The site on homoserine O-acetyltransferase posed a problem of mixed chemistry. Aromatic and aliphatic side chains from its helices lay beside a strand and loops bearing polar and charged groups. A partner had to cover the greasy parts while compensating any polar group that it stripped of water.

The target sequence was: MYYHYGVPKYLLEKKLFGVFPHKSIDRFHPMMRGLDDVFYVPHSRHTEIRMEDIAKVKDLQILSYSEMAGVHLISDMDCRNFFLTGHSEYDQDTLAKEYFRDADKGLDIDLPYGYFPNDDVNMLPIVKWRSAANLFFTNWLNYFVYQRTPYDLTNSLQ

The starting design, a helical minibinder of 93 residues, was: GLSLKEKRRRFKRRLRRMRRALDRMGDDSERFRRYRRAVDRMLRRLDNEDFARAFFNGEVGFDDEDVREVFKLFFFLLSHADDDDDLFVSLFQ

A model of the two together, with the target as the first chain:
């Protein structure tokens, strides 16, 4: 983001860590088609990018966000390039492995938000992000790998 | 709609870009070895018209190991593109 568009990254006071609810900005955008009104994405990061800084860049658009986790999916206006702040590729146990690794080192790490049922580390996490992740990948293939022309992007409601 | 041949050509181009991105990162971890194998196998499997048709029609699901690893690689690269200018250019152009 910074080196291509001048969008800075900022250090968070505390690691953003967990599974958070997200929303589409335009649910008819090809990348967002078929997603539920609220969908879930894992995050594990020490930095953020800010919506106001992206808004200053004419060639960028935000496609999804979380009130809790911030900006999620960003693209250029031509949808040639995509950026994610989350990790929809994570397995069921990826956040658990990160938590226990840091806890075993004696680091002061919080439980991942919205991940362990009832915040109980002894319970298996429920994967809530797989269907949205699959849909993002499939939409990218169908609309931006197979069907890509400049004019297809302007007809996102089709 | 695009023909099967054209969909295959376009997706293989993306897979080759992903493969080059992995090579530029130079990581030899088990995760990166899995990614490289999955991309290389997908490139070969897509030359089979029956497999390609099944894949592009959505009939090969994410229980397929190669499809799943390519899926994971896609998200991994998009989340790391901001950290490497040459990775960004290579992946999306």
């Amino acid at each position: 983001m910074y080196y291509h568009y001048g969008v800075p990254k900022y250090l968070l006071e505390k690691k953003l860590f967990g599974v958070f609810p997200h929303k589409s900005i335009d649910r008819f955008h090809p990348m967002m088609r078929g997603l539920d009104d609220v969908f879930y994405v894992p995050h594990s990061r020490h930095t953020e990018i800010r919506m106001e800084d992206i808004a200053k860049v004419k060639d960028l658009q935000i496609l999804s966000y979380s009130e809790m986790a911030g900006v999620h999916l960003i693209s250029d206006m031509d949808c040639r390039n995509f950026f994610l702040t989350g990790h929809s590729e994570y397995d069921q146990d990826t956040l658990a492995k990160e938590y226990f690794r840091d806890a075993d080192k004696g680091l002061d790490i919080d439980l991942p938000y919205g991940y362990f049922p009832n915040d109980d580390v002894n319970m298996l996490p429920i994967v809530k992000w797989r269907s949205a992740a699959n849909l993002f990948f499939t939409n990218w293939l169908n609309y931006f790998v197979y069907q890509r022309t400049p004019y297809d992007l302007t007809n996102s409601l089709q | 709609g695009l023909s099967l041949k054209e969909k295959r050509r376009r997706f293989k181009r993306r897979l080759r870009r992903m493969r080059r991105a992995l090579d530029r990162m130079g990581d030899d971890s088990e995760r990166f070895r899995r990614y490289r194998r999955a991309v290389d196998r997908m490139l070969r499997r897509l030359d089979n018209e029956d497999f390609a048709r099944a894949f592009f029609n959505g009939e090969v699901g994410f229980d397929d190991e190669d499809v799943r690893e390519v899926f994971k690689l896609f998200f991994f690269l998009l989340s790391h593109a901001d950290d490497d200018d040459d990775l960004f250019v290579s992946l999306f152009q």

All structures and outcomes described here were predicted by a model, and none was measured in an experiment. In each round, a script made one or more swaps in the parent sequence, the best binder up to that point.

The first round made Phe62→Asp in a binder loop, where the ring had rested on the target's Asn134 and Phe137. The swap was a predicted gain for binding and was kept. The aspartate only grazed the target's Arg130, so direct contacts explained little, although a negative charge may have suited that neighborhood.

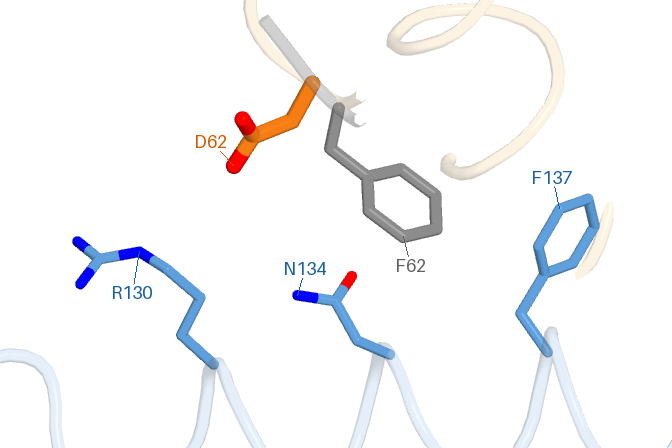
Phe62→Asp is shown with the old side chain in gray, the new one in orange, and the target's Arg130, Asn134 and Phe137 in blue. Throughout, dashed lines are the polar contacts of just the one model drawn; the text counts only contacts that most of the models share.

Phe71→Trp enlarged a ring in the binder's fourth helix that lay against the target's Ala133, Asn134 and Phe137. The variant was predicted to perform on par with the parent sequence, which stayed unchanged. Tryptophan kept those partners, reached the target's Glu89 and hydrogen-bonded to Asn134. There was apparently room for a larger ring, but no net reward.

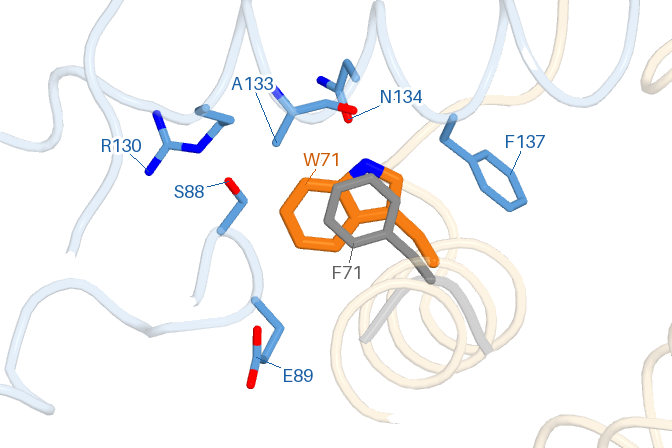
Phe71→Trp is shown with the target's Glu89, Ala133, Asn134 and Phe137.

Leu78→Ile/Phe92→Gln altered two binder residues along the target's strand. Leu78, in the fourth helix, had touched the target's Phe82 and Leu84, sharing a backbone hydrogen bond with the latter, while Phe92, in the fifth, had met the target's Asn81. Predicted affinity was lower than that of the parent sequence. Isoleucine kept the leucine's contacts and added the target's Phe83, and glutamine lay against its Arg80 and Phe82. Either a β-branched residue in a helix or the loss of a ring could have been responsible.

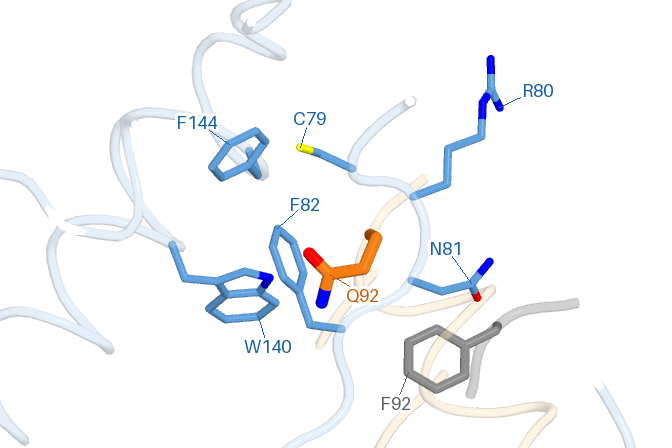
Phe92→Gln is shown near the target's Arg80, Asn81 and Phe82, with the old binder laid onto the new pose.

In Lys72→Ala/Val89→Tyr, the fourth-helix lysine had leaned on the target's Glu89 and formed a salt bridge with its Asp91, and the fifth-helix valine had just brushed its His4. The variant likely ranked below the parent sequence in modelled binding. Tyrosine gained packing and a hydrogen bond with His4, while alanine scarcely reached Glu89. The lost salt bridge was a plausible cause, though neither swap was tested alone.

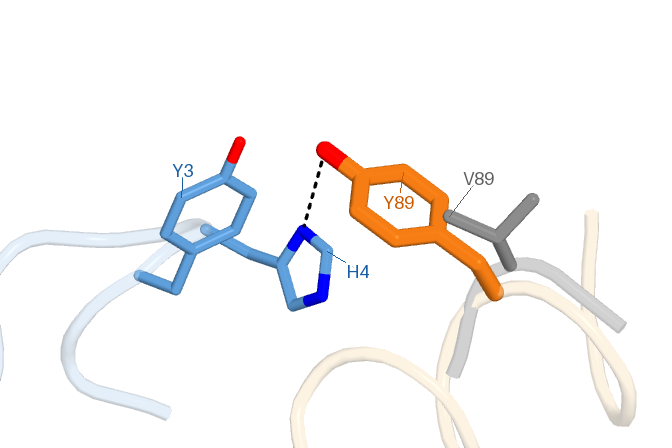
Val89→Tyr is shown beside the target's Tyr3 and His4.

Leu2→Met/Leu78→Asn/Ser79→Ala/Phe92→Leu changed the same two strand contacts, along with Leu2, which had touched the target's Tyr146, and Ser79, which had skirted its Leu84, Gly86 and His87. The set was a large predicted loss for binding. Methionine added the target's Gln147, and the binder's Ala79 and Leu92 kept their neighbors. Asparagine retained the backbone bond but lost the target's Phe82. A polar amide on this greasy patch was a reasonable suspect, but only one of four.

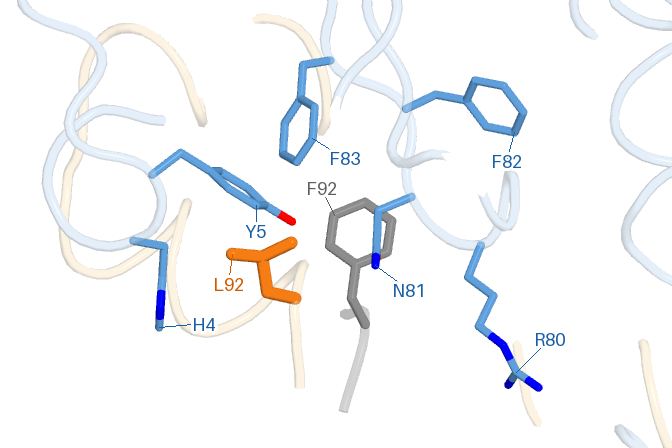
Phe92→Leu is shown with the target's Arg80, Asn81, Phe82 and Phe83.

Asp62→Leu/Phe74→Leu replaced the loop aspartate near the target's Arg130 and a fourth-helix ring seated against its Phe137 and Trp140. In the prediction, the variant performed far worse than the parent sequence. The binder's Leu62 met the target's Asn134, and Leu74 still touched both aromatics. Leucine may have filled the ring's place poorly, or a hydrophobic residue at 62 may have undone the earlier gain.

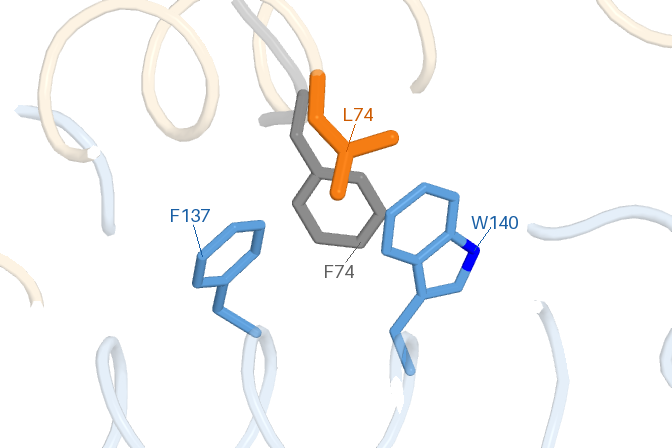
Phe74→Leu is shown against the target's Phe137 and Trp140.

Phe74→Tyr/Leu78→Met modified that same ring and the leucine lying on the target's Phe82 and Leu84. Computed affinity fell far below that of the parent sequence. Both new residues kept their predecessors' partners, so the contacts did not explain the drop. These positions may have been sensitive to small differences in shape and polarity.

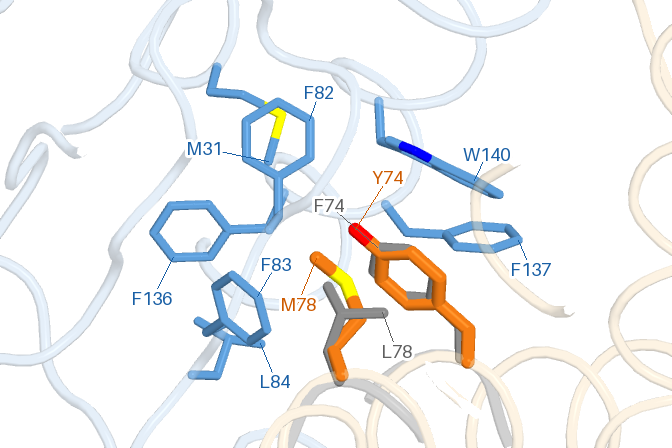
Phe74→Tyr/Leu78→Met is shown with the target's Phe82, Leu84, Phe137 and Trp140.

Phe71→Arg put a charged chain in place of the ring on the target's Ala133, Asn134 and Phe137. The variant ranked above the parent sequence as a predicted binder and replaced it. Arginine lay along Asn134 and Phe137 and hydrogen-bonded to Asn134, as the binder's Asp62 now did too. Its methylene groups probably preserved some hydrophobic contact while its tip served the amide. Since tryptophan had also bonded to Asn134 without benefit, charge or flexibility may have contributed.

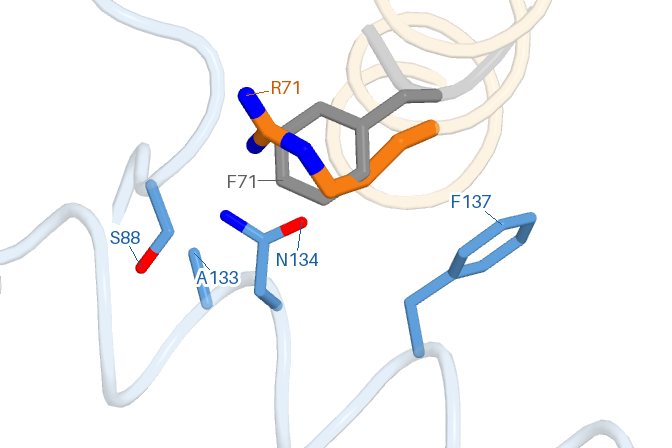
Phe71→Arg is shown with the target's Ala133, Asn134 and Phe137.

Asp62→Lys/Phe88→Asn reversed the charge of the loop residue bonded to the target's Asn134 and removed a fifth-helix ring from its His4, Asn81 and Phe83. The pair was a computed gain for binding and was carried forward. Lysine rested on Asn134 without the hydrogen bond. Asparagine stayed against Asn81 and bonded to the backbone of the target's Phe82, while the binder's Leu78 lost its backbone bond. A small amide may have suited the strand edge, though the credit could not be divided.

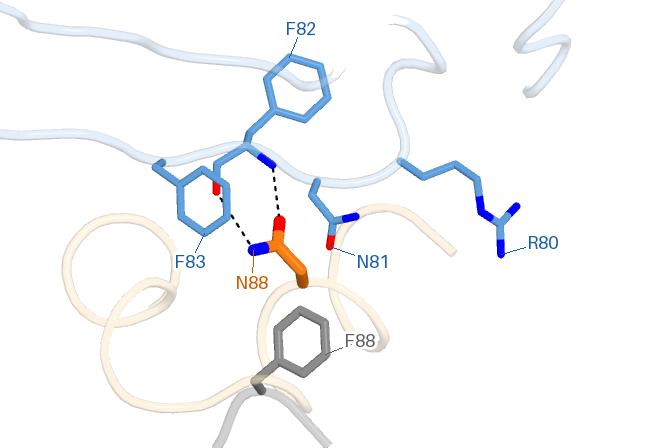
Phe88→Asn is shown beside the target's Asn81, Phe82 and Phe83, with the old binder superimposed on the new pose.

Arg71→Met exchanged the arginine on the target's Asn134 and Phe137 for an uncharged chain. The variant was expected to perform worse than the parent sequence. Methionine touched both residues but made no hydrogen bond, and the binder's Asn88 and Gln93 lost bonds in the strand region. With lysine at 62, neither position now bonded to Asn134, which may have accounted for the cost.

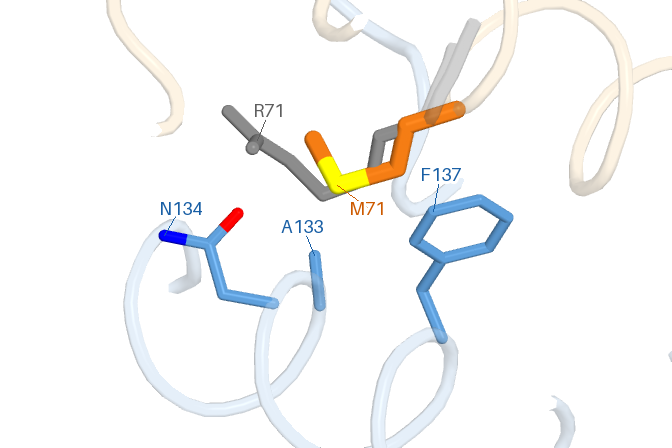
Arg71→Met is shown with the target's Ala133, Asn134 and Phe137.

Val89→Glu changed a residue that by then had no steady contact with the target. Modelled affinity was far lower than that of the parent sequence. Glutamate hardly reached the target's Asn81, but the binder's Leu91 lost both its packing and its backbone hydrogen bond to the target's Trp140. The damage was perhaps indirect, with the new charge disturbing how the fifth helix sat.

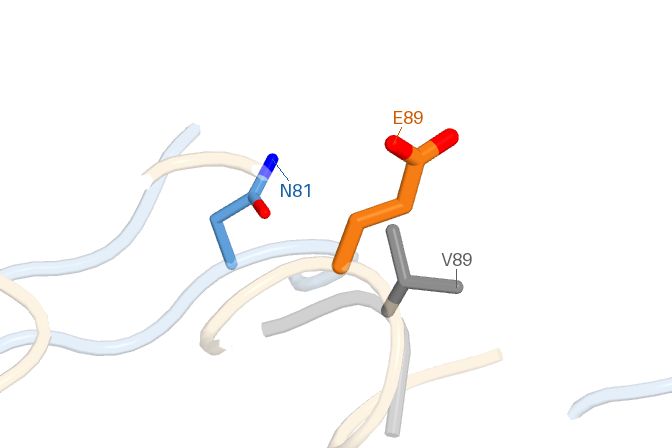
Val89→Glu is shown near the target's Asn81.

Ser79→Met/Asp82→Val replaced the lightly engaged serine and a fourth-helix aspartate that had bonded to the backbone of the target's Met1 and formed a salt bridge with its Lys9. The prediction placed this binder below the parent sequence. Methionine settled on the target's His87, while valine met its Met1 and Ile49, with a backbone bond to Met1 but no salt bridge. Bulk at 79 or β-branching at 82 could have outweighed the added packing.

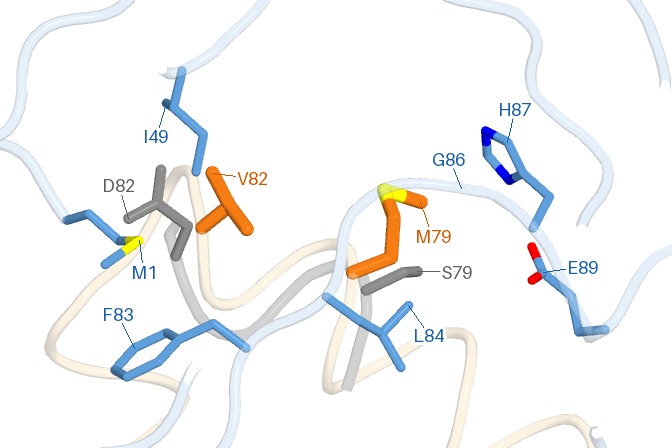
Ser79→Met/Asp82→Val is shown with the target's Met1, Ile49 and His87.

Lys62→Asp/Arg71→Met/Phe75→Leu/Asp85→Pro changed both binder residues on the target's Asn134. It also replaced a fourth-helix ring nestled among the target's Leu84, Ser88, Glu89, Ala133 and Phe136, and a fifth-helix aspartate bonded to its His4. The combination was a predicted gain for binding and became the parent sequence. Leucine kept Ser88, Glu89 and Ala133, and proline rested on His4. The restored aspartate hydrogen-bonded to Asn134, possibly making methionine at 71 affordable where it had been costly alone. No single swap could be credited.

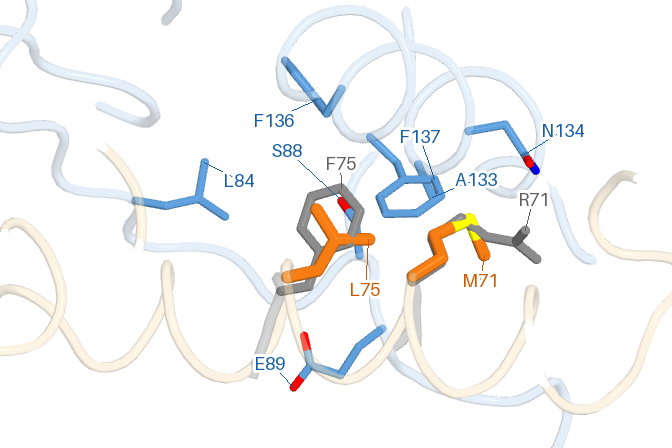
Phe75→Leu and Arg71→Met are shown with the target's Ser88, Glu89, Ala133, Asn134 and Phe137.

Phe11→Arg/Asp82→Gly removed a first-helix ring from the target's Leu141 and the aspartate from its Met1 and Lys9. Against the target, the variant was computed to perform worse than the parent sequence. Arginine kept Leu141 and bonded to the target's Tyr146, whereas glycine held only a backbone bond to Met1. Charge beside a hydrophobic residue, or a helix loosened by glycine, could each have been the reason.

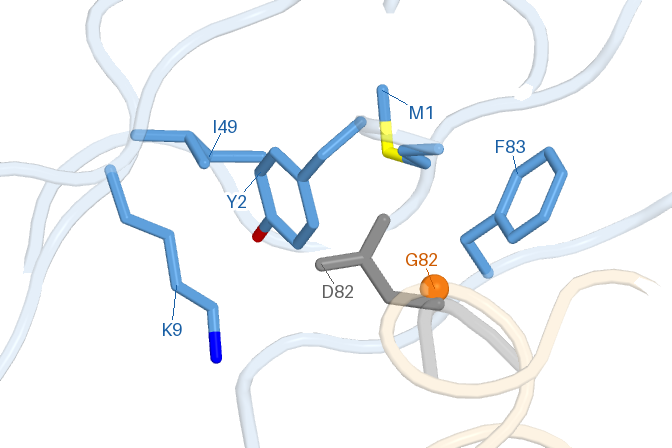
Asp82→Gly is shown with the target's Met1, Lys9 and Ile49.

Asp82→Leu changed only that aspartate, the partner of the target's Met1 and Lys9. Predicted affinity seemed about the same, and the parent sequence was retained. Leucine made a backbone bond to Met1 and lay against it and the target's Phe83 and Thr85. Packing apparently could stand in for the salt bridge, so loss of that bridge was unlikely to be the whole explanation for the valine and glycine rounds.

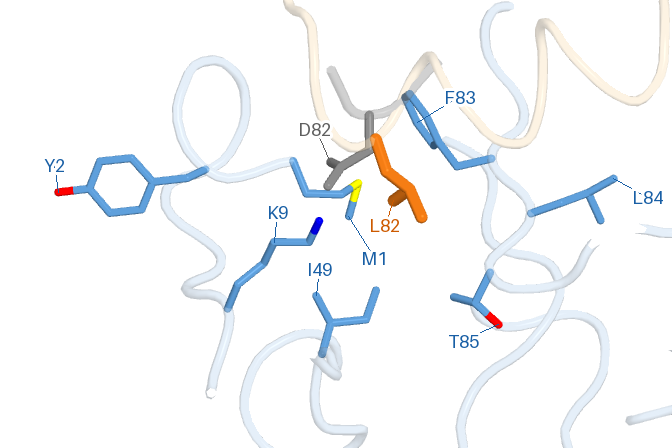
Asp82→Leu is shown with the target's Met1, Lys9, Phe83 and Thr85.

Phe74→Tyr, now on its own, added a hydroxyl to the ring against the target's Phe137 and Trp140. The variant likely ranked below the parent sequence in computed binding. Tyrosine kept both partners, while the binder's Arg14 and Asn88 lost hydrogen bonds to the target's backbone. The hydroxyl was probably awkward to accommodate in these nonpolar surroundings.

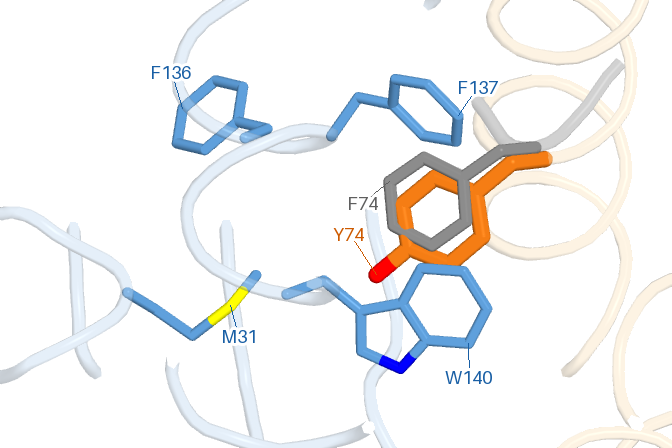
Phe74→Tyr is shown with the target's Met31, Phe136, Phe137 and Trp140.

Arg13→Pro altered a first-helix residue that made no lasting contact with the target. The swap was predicted to be binding-neutral and was not kept. Proline made no steady contact either. It usually strains a helix, but any such cost did not show in the outcome.

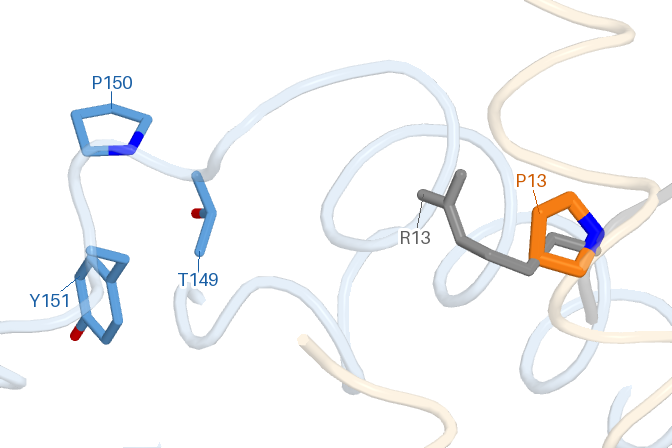
Arg13→Pro is shown with the target's Thr149, Pro150 and Tyr151.

Asp62→Glu lengthened the loop carboxylate that was hydrogen-bonded to the target's Asn134. The modelled variant performed on par with the parent sequence, which stood. Glutamate kept that bond and added a salt bridge to the target's Arg130. The costs of desolvating the charges and ordering a longer chain may have cancelled the benefit.

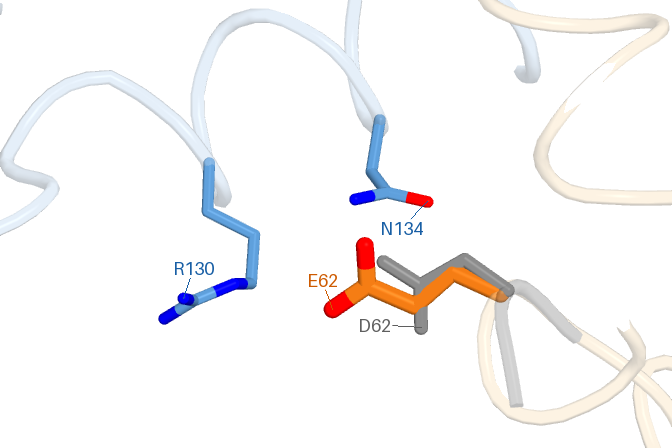
Asp62→Glu is shown with the target's Arg130 and Asn134.

The best design overall came from the thirteenth round and differed from the start by Phe62→Asp/Phe71→Met/Phe75→Leu/Asp85→Pro/Phe88→Asn. It was predicted to bind far better than the starting design, and its interface was modelled with confidence.

Its sequence was: GLSLKEKRRRFKRRLRRMRRALDRMGDDSERFRRYRRAVDRMLRRLDNEDFARAFFNGEVGDDDEDVREVMKLFLFLLSHADDDPDLNVSLFQ

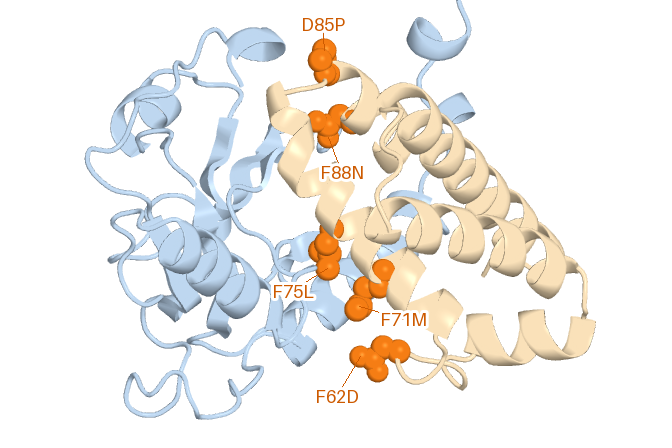
The whole final complex is shown with the target in pale blue, the binder in pale orange, and the side chains that differ from the start as orange spheres.

The predictions favored a binder with a hydrophobic center and a polar rim. The fourth helix carried the center, with phenylalanine at 74 against the target's Phe137 and Trp140, and leucine at 78 against its Phe82 and Leu84. Every variant that changed either fared worse, although 78 was never changed alone. Leucine sufficed at 75 in the final combination. The binder's Arg10, Phe11 and Arg14 covered the target's stretch from Trp140 to Tyr146, and its Leu91 and Phe92 also met Trp140, though these contacts were less thoroughly tested.

At the rim, the predictions favored a hydrogen bond to the target's Asn134, from aspartate or glutamate at binder position 62 or from arginine at 71. Combined swaps gave more tentative support to asparagine at 88 beside the strand backbone, proline at 85 against the target's His4, and lysine at 72 opposite its Asp91. Position 82 accepted aspartate or leucine. The clearest things to avoid were tyrosine at 74, glutamate at 89, and methionine at 71 when position 62 offered no hydrogen bond to the target's Asn134.